Side-chain changes in a nanobody directed at a Sorangium ester cyclase

The target is an ester cyclase from Sorangium.

Target sequence: MSTHDLKSLYREYVEAVWHRRNVAAADDYFTDDVVDHAAPPQQGPGLAGLKATFAMFLEAFPDFHITIEDLIAEGDKLVARVSFTGTHRGAYHGIPATNRAIASGGTHIVRYVGKKVAEHWAHSDDLRTRQQLGLLPAPGQ

Starting nanobody, numbered sequentially along the chain: DVQLQASGGGSVQAGGSLRLSCVASQNLRTFLQLGWYRQVPGSQRERVALIARSYIDFAGSVEGRFTISRDNAKNSIYLQMNNLKPEDSAVYYCRADKYYGYWGQGTQVTVSS

All structures and effects on binding described here are computed predictions, not measurements.

The first mutant has asparagine in place of Asp57, a CDR2 residue that forms a salt bridge with the target's Arg20. It is predicted to be a much weaker binder than its parent, the starting nanobody, and cannot be placed reliably on the target. Asparagine has nearly the shape of aspartate but is neutral, so the lost charge is the likely cause.

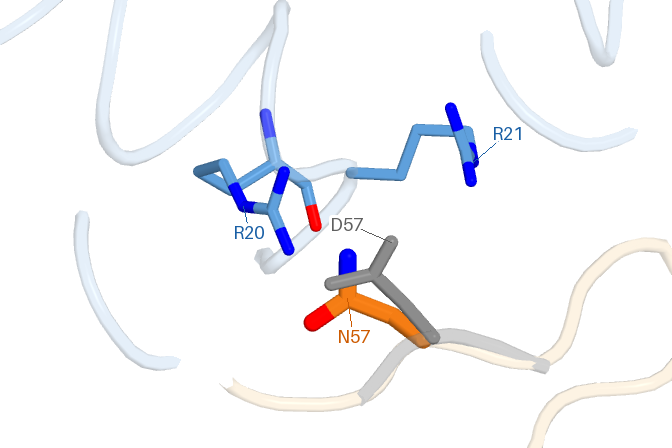
Asparagine in place of Asp57 near target Arg20 and Arg21, with the old side chain gray, the new one orange and target residues blue. In every panel, a dashed line is a polar contact in that particular model; the text follows the consensus of the predictions, so the two can differ.

The next mutant combines Asn57 with phenylalanine in place of Tyr55, which hydrogen-bonds to the backbone of target Arg21 and lies against Arg21, Leu58 and Glu59. With both changes, the binder is expected to bind far less avidly. Its position is again uncertain. Since Asn57 alone causes a large loss, little can be concluded about Phe55.

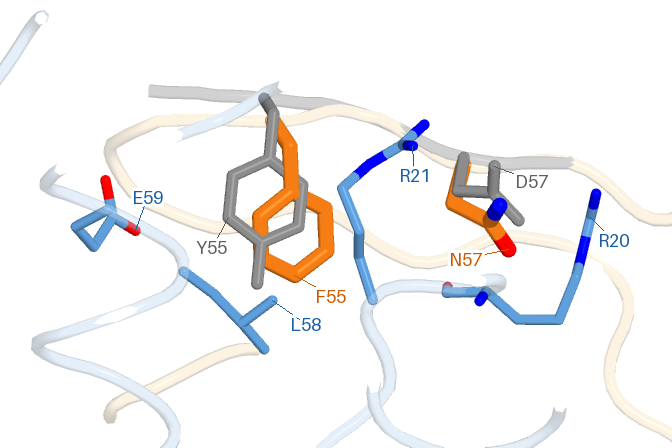
Phenylalanine in place of Tyr55 and asparagine in place of Asp57, with target Arg20, Arg21, Leu58 and Glu59.

Ala52 of CDR2 only grazes the target's Glu59. With asparagine in its place, predicted binding is much weaker, and no dependable arrangement of the two proteins emerges. So slight a contact does not explain the loss; perhaps the larger side chain disturbs the loop.

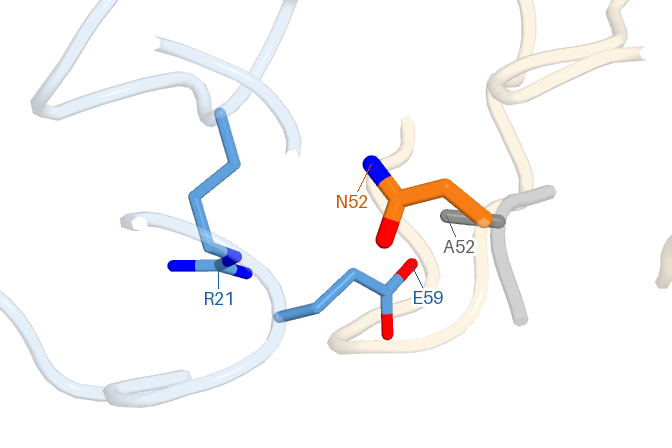
Asparagine in place of Ala52, with target Arg21 and Glu59.

Another mutant has lysine in place of Ser54, which hydrogen-bonds to target Glu59 through both backbone and side chain. The model suggests that this renders the binder far less potent, and it leaves the binding geometry unresolved. Although lysine complements glutamate in charge, it is probably too long to reproduce the close hydrogen bonding of serine.

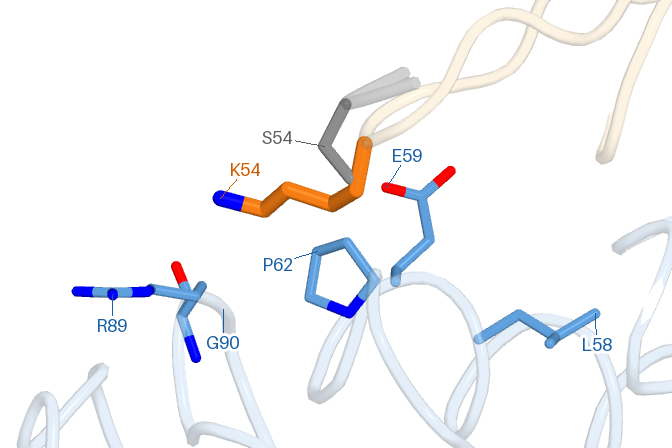
Lysine in place of Ser54, with target Leu58, Glu59 and Pro62.

Leu50 of CDR2 rests against Asn22 in a target loop. Following a change to tryptophan, the modelled complex is much less stable and has no well-defined structure. The rigid double ring may need more room than the leucine site offers.

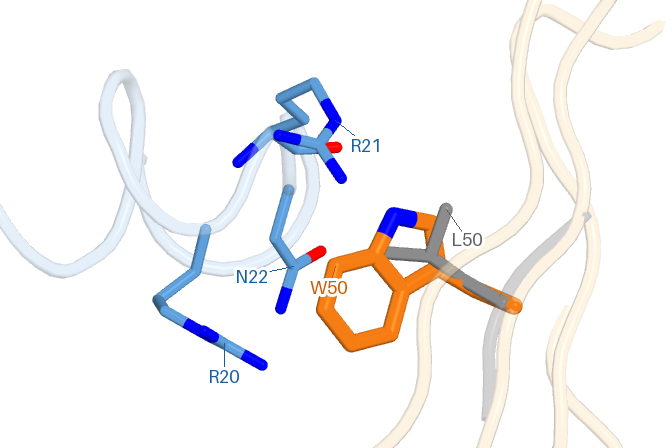
Tryptophan in place of Leu50, with target Arg20, Arg21 and Asn22.

Lys54 is next paired with tryptophan in place of Tyr99, a CDR3 residue in contact with target Ala48. This double mutant is predicted to be a far weaker binder than the parent, and its orientation is uncertain. Lys54 could account for the loss by itself, so the effect of Trp99 cannot be separated here.

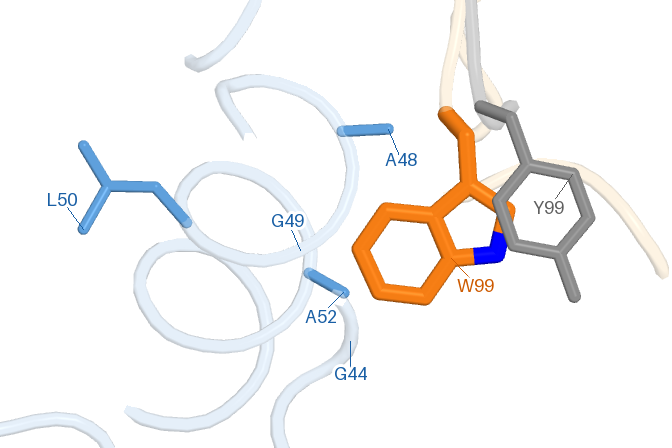
Tryptophan in place of Tyr99 in the double mutant, with target Ala48, Gly49 and Ala52.

Asp97 of CDR3 forms a salt bridge with the target's Lys51, touches Ala24 and lies near the like charge of Asp27. With isoleucine in its place, the binder may well bind much less avidly, according to the prediction, which finds no convincing fit. Any relief from repulsion by Asp27 is apparently outweighed by losing the salt bridge.

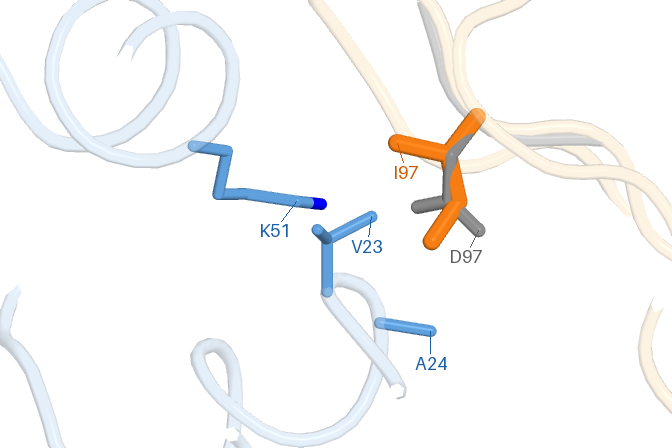
Isoleucine in place of Asp97, with target Val23, Ala24 and Lys51.

Valine in place of Asp97 puts a smaller hydrophobic group at the same site beside target Lys51. Computed binding after this change is much weaker, with the nanobody's placement in doubt. The similar behavior of valine and isoleucine points to the missing charge more than to size.

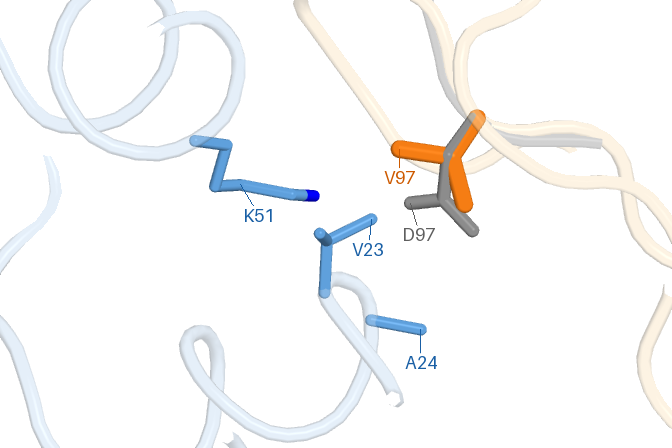
Valine in place of Asp97, with target Val23, Ala24 and Lys51.

Tryptophan in place of Tyr55 enlarges the ring that lies against target Arg21, Leu58 and Glu59. The change is predicted to make the binder far less potent, and no trustworthy contacts can be assigned. The space among these side chains may suit a single ring but not a fused pair.

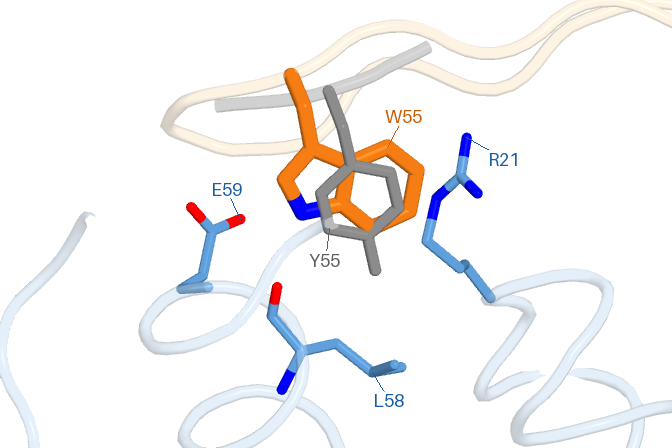
Tryptophan in place of Tyr55, with target Arg21, Leu58 and Glu59.

Gln33 of CDR1 hydrogen-bonds to the target backbone at Arg21 and Val23 and touches Asn22 and Val23. Following a change to tyrosine, the complex is computed to be much less stable, and its geometry is unclear. A glutamine amide can donate and accept hydrogen bonds at once, in an arrangement that a bulky phenol is unlikely to copy.

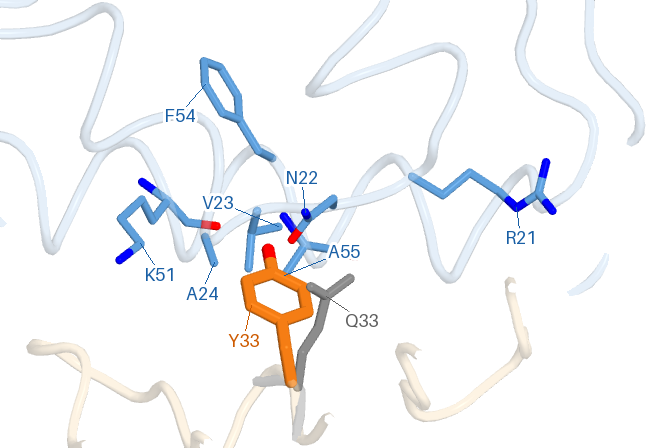
Tyrosine in place of Gln33, with target Arg21, Asn22 and Val23.

Tryptophan in place of Tyr99, the residue against target Ala48, is now made alone. This variant of the parent is a much weaker binder in the model and settles into no reliable position. Trp99 is thus unfavorable even without Lys54, possibly because it crowds the target helix.

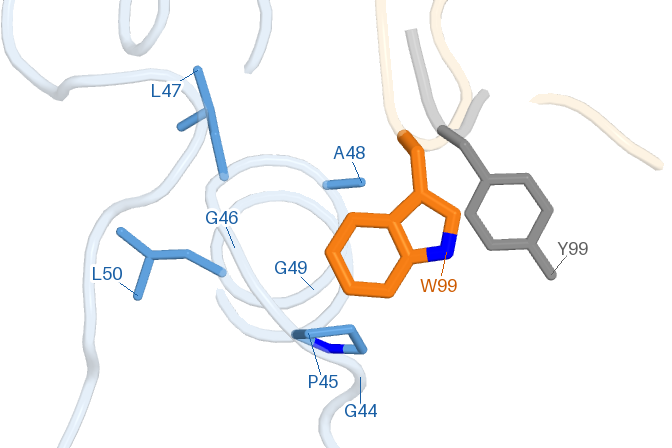
Tryptophan in place of Tyr99, with target Gly46, Leu47, Ala48 and Gly49.

Arginine in place of Asp97 reverses the charge between the target's Asp27 and Lys51. The mutant is expected to bind far less avidly, and how it would sit is unknown. Arginine could in principle pair with Asp27, but it gives up the bridge to Lys51 and probably repels that residue.

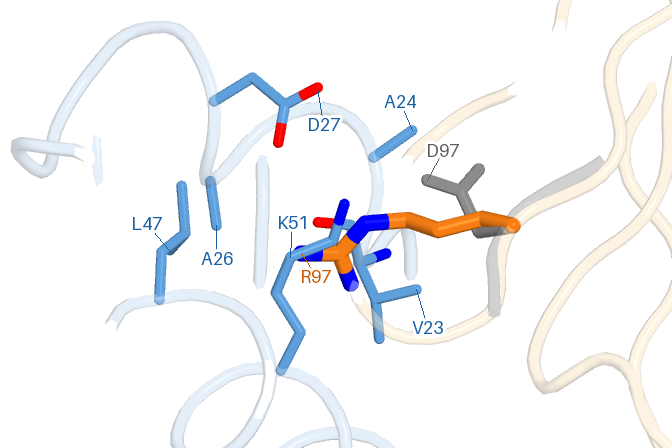
Arginine in place of Asp97, with target Ala24, Asp27 and Lys51.

Lysine in place of Asp97 offers a slimmer positive group to the same pair of target charges. Predicted binding is much weaker, again without a credible complex. Neither hydrophobic nor basic residues have stood in for aspartate, which suggests a need for an acid facing Lys51.

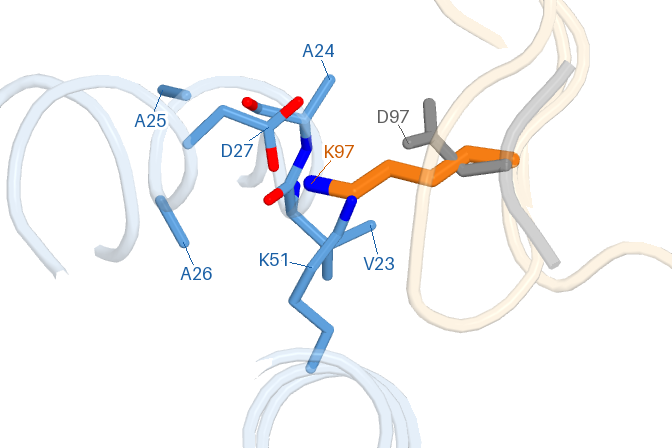
Lysine in place of Asp97, with target Ala24, Asp27 and Lys51.

Threonine in place of Asp57 presents a hydroxyl to target Arg20, the aspartate's salt-bridge partner. The calculation indicates a far less potent binder whose location cannot be fixed. As with asparagine, a neutral polar group seems a poor substitute for the carboxylate.

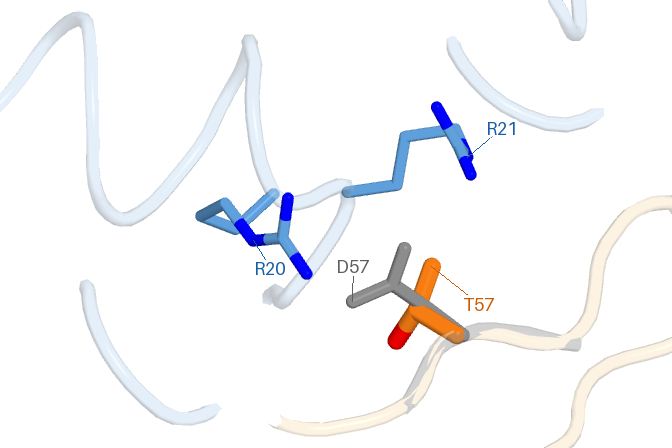
Threonine in place of Asp57, with target Arg20 and Arg21.

Methionine in place of Tyr99 sets a flexible side chain where the ring meets target Ala48. Following this change, the modelled complex is more stable, and the mutant becomes the parent. Met99 keeps the contact with Ala48, so the contacts alone do not explain the gain. A slender chain may adapt to the helix surface better than tyrosine or tryptophan does.

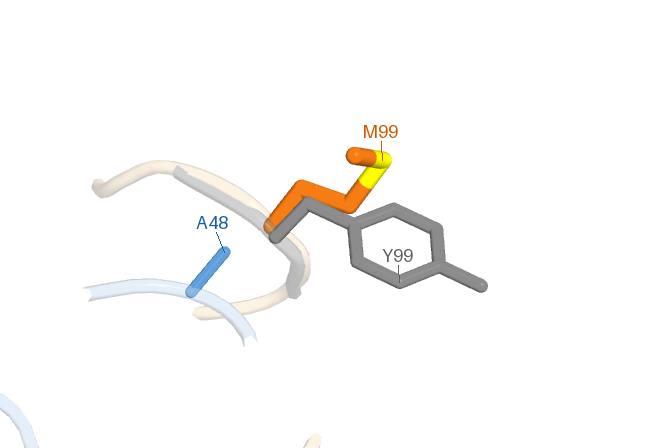
Methionine in place of Tyr99, with target Ala48.

In the Met99 parent, phenylalanine in place of Tyr55 removes the hydroxyl that bonds to the backbone of target Arg21. This variant is predicted to be a stronger binder and becomes the parent in turn. The ring still lies against Arg21, Leu58 and Glu59, and the binder's Asp97 gains a contact with target Val23. Packing by a single ring evidently matters more than the hydrogen bond, and the earlier double mutant probably suffered from Asn57.

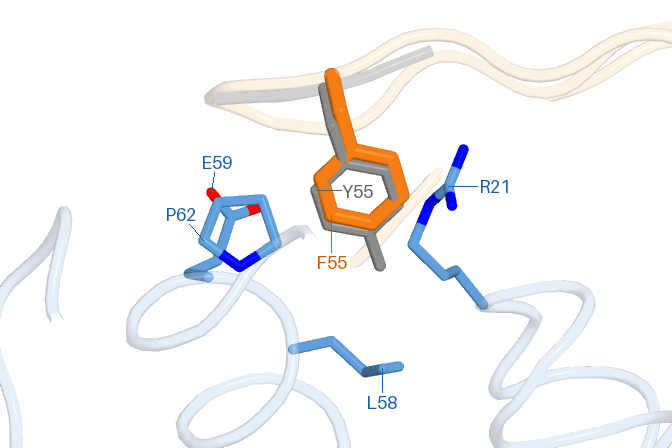
Phenylalanine in place of Tyr55, with target Arg21, Leu58, Glu59 and Pro62.

The next mutant has glutamine in place of Ile56, which only brushes target Arg21, and glutamate in place of Asp97, which bridges to Lys51 and touches Val23 and Ala24. With these changes, the binder is expected to bind more avidly, and both are carried forward. The backbone of Gln56 hydrogen-bonds to Arg21. Glu97 retains the aspartate's interactions, including its proximity to Asp27, and its longer chain also packs along Lys51. Either change may supply the gain, since neither is tested alone.

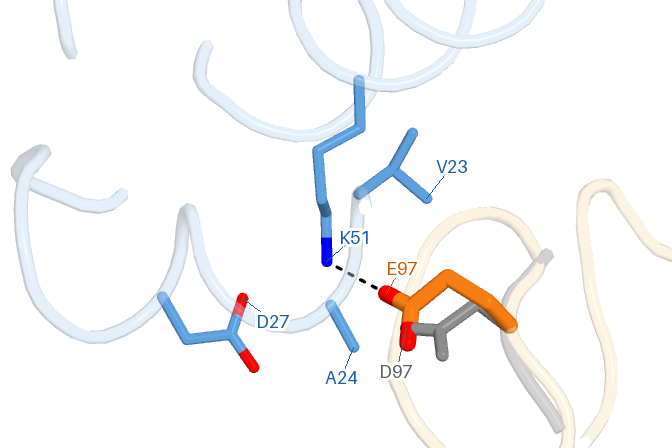
Glutamate in place of Asp97, with target Val23, Ala24, Asp27 and Lys51.

Leu32 of CDR1 lies on the target helix bearing Lys51, Ala52 and Ala55. With aspartate in its place, computed binding is much weaker and the docking is uncertain, so the parent is kept. Despite the nearby lysine, the two alanines and the lysine's hydrocarbon stem probably form a nonpolar patch where burying a charge is costly.

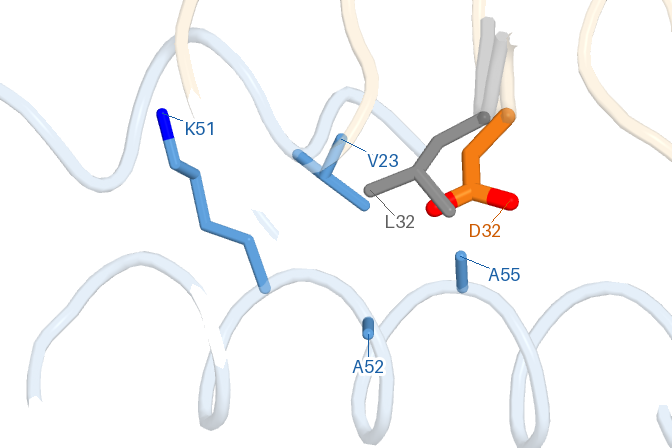
Aspartate in place of Leu32, with target Lys51, Ala52 and Ala55.

The best design carries Phe55, Gln56, Glu97 and Met99. Its interface is modelled with confidence, and it is predicted to bind far better than the starting nanobody.

Final sequence: DVQLQASGGGSVQAGGSLRLSCVASQNLRTFLQLGWYRQVPGSQRERVALIARSFQDFAGSVEGRFTISRDNAKNSIYLQMNNLKPEDSAVYYCRAEKMYGYWGQGTQVTVSS

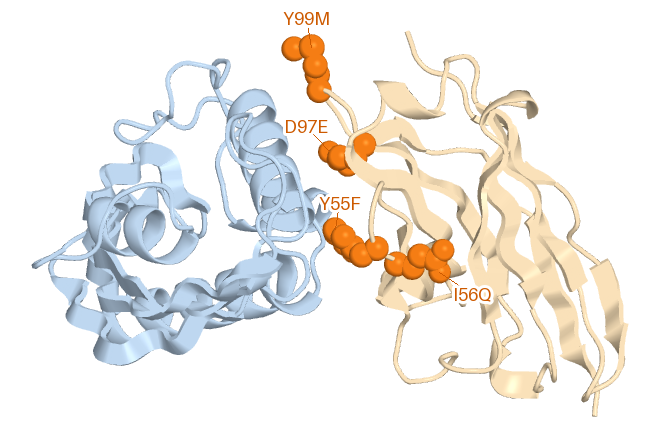
The final complex, with the target pale blue, the binder pale orange and the changed side chains as orange spheres.

Against this target, the predictions favor acids at binder positions 57 and 97. In the final model, Asp57 bridges to target Arg20 and Arg21, and Glu97 to Lys51, while the binder's unchanged Arg95 pairs with target Asp27. They also favor keeping the hydrogen bonds from Gln33 to the target backbone and from the small Ser54 to target Glu59; Gln56 adds a backbone bond, though its separate value is unknown. Packing is best served by moderately sized nonpolar groups: Leu32 on the target's alanine patch, Phe55 against target Leu58 and its neighbors, and Met99 on target Ala48. The changes to avoid are neutral residues at binder position 57, hydrophobic or basic ones at 97, an acid at 32, and added bulk such as Tyr33, Asn52, Lys54, or tryptophan at 50, 55 or 99.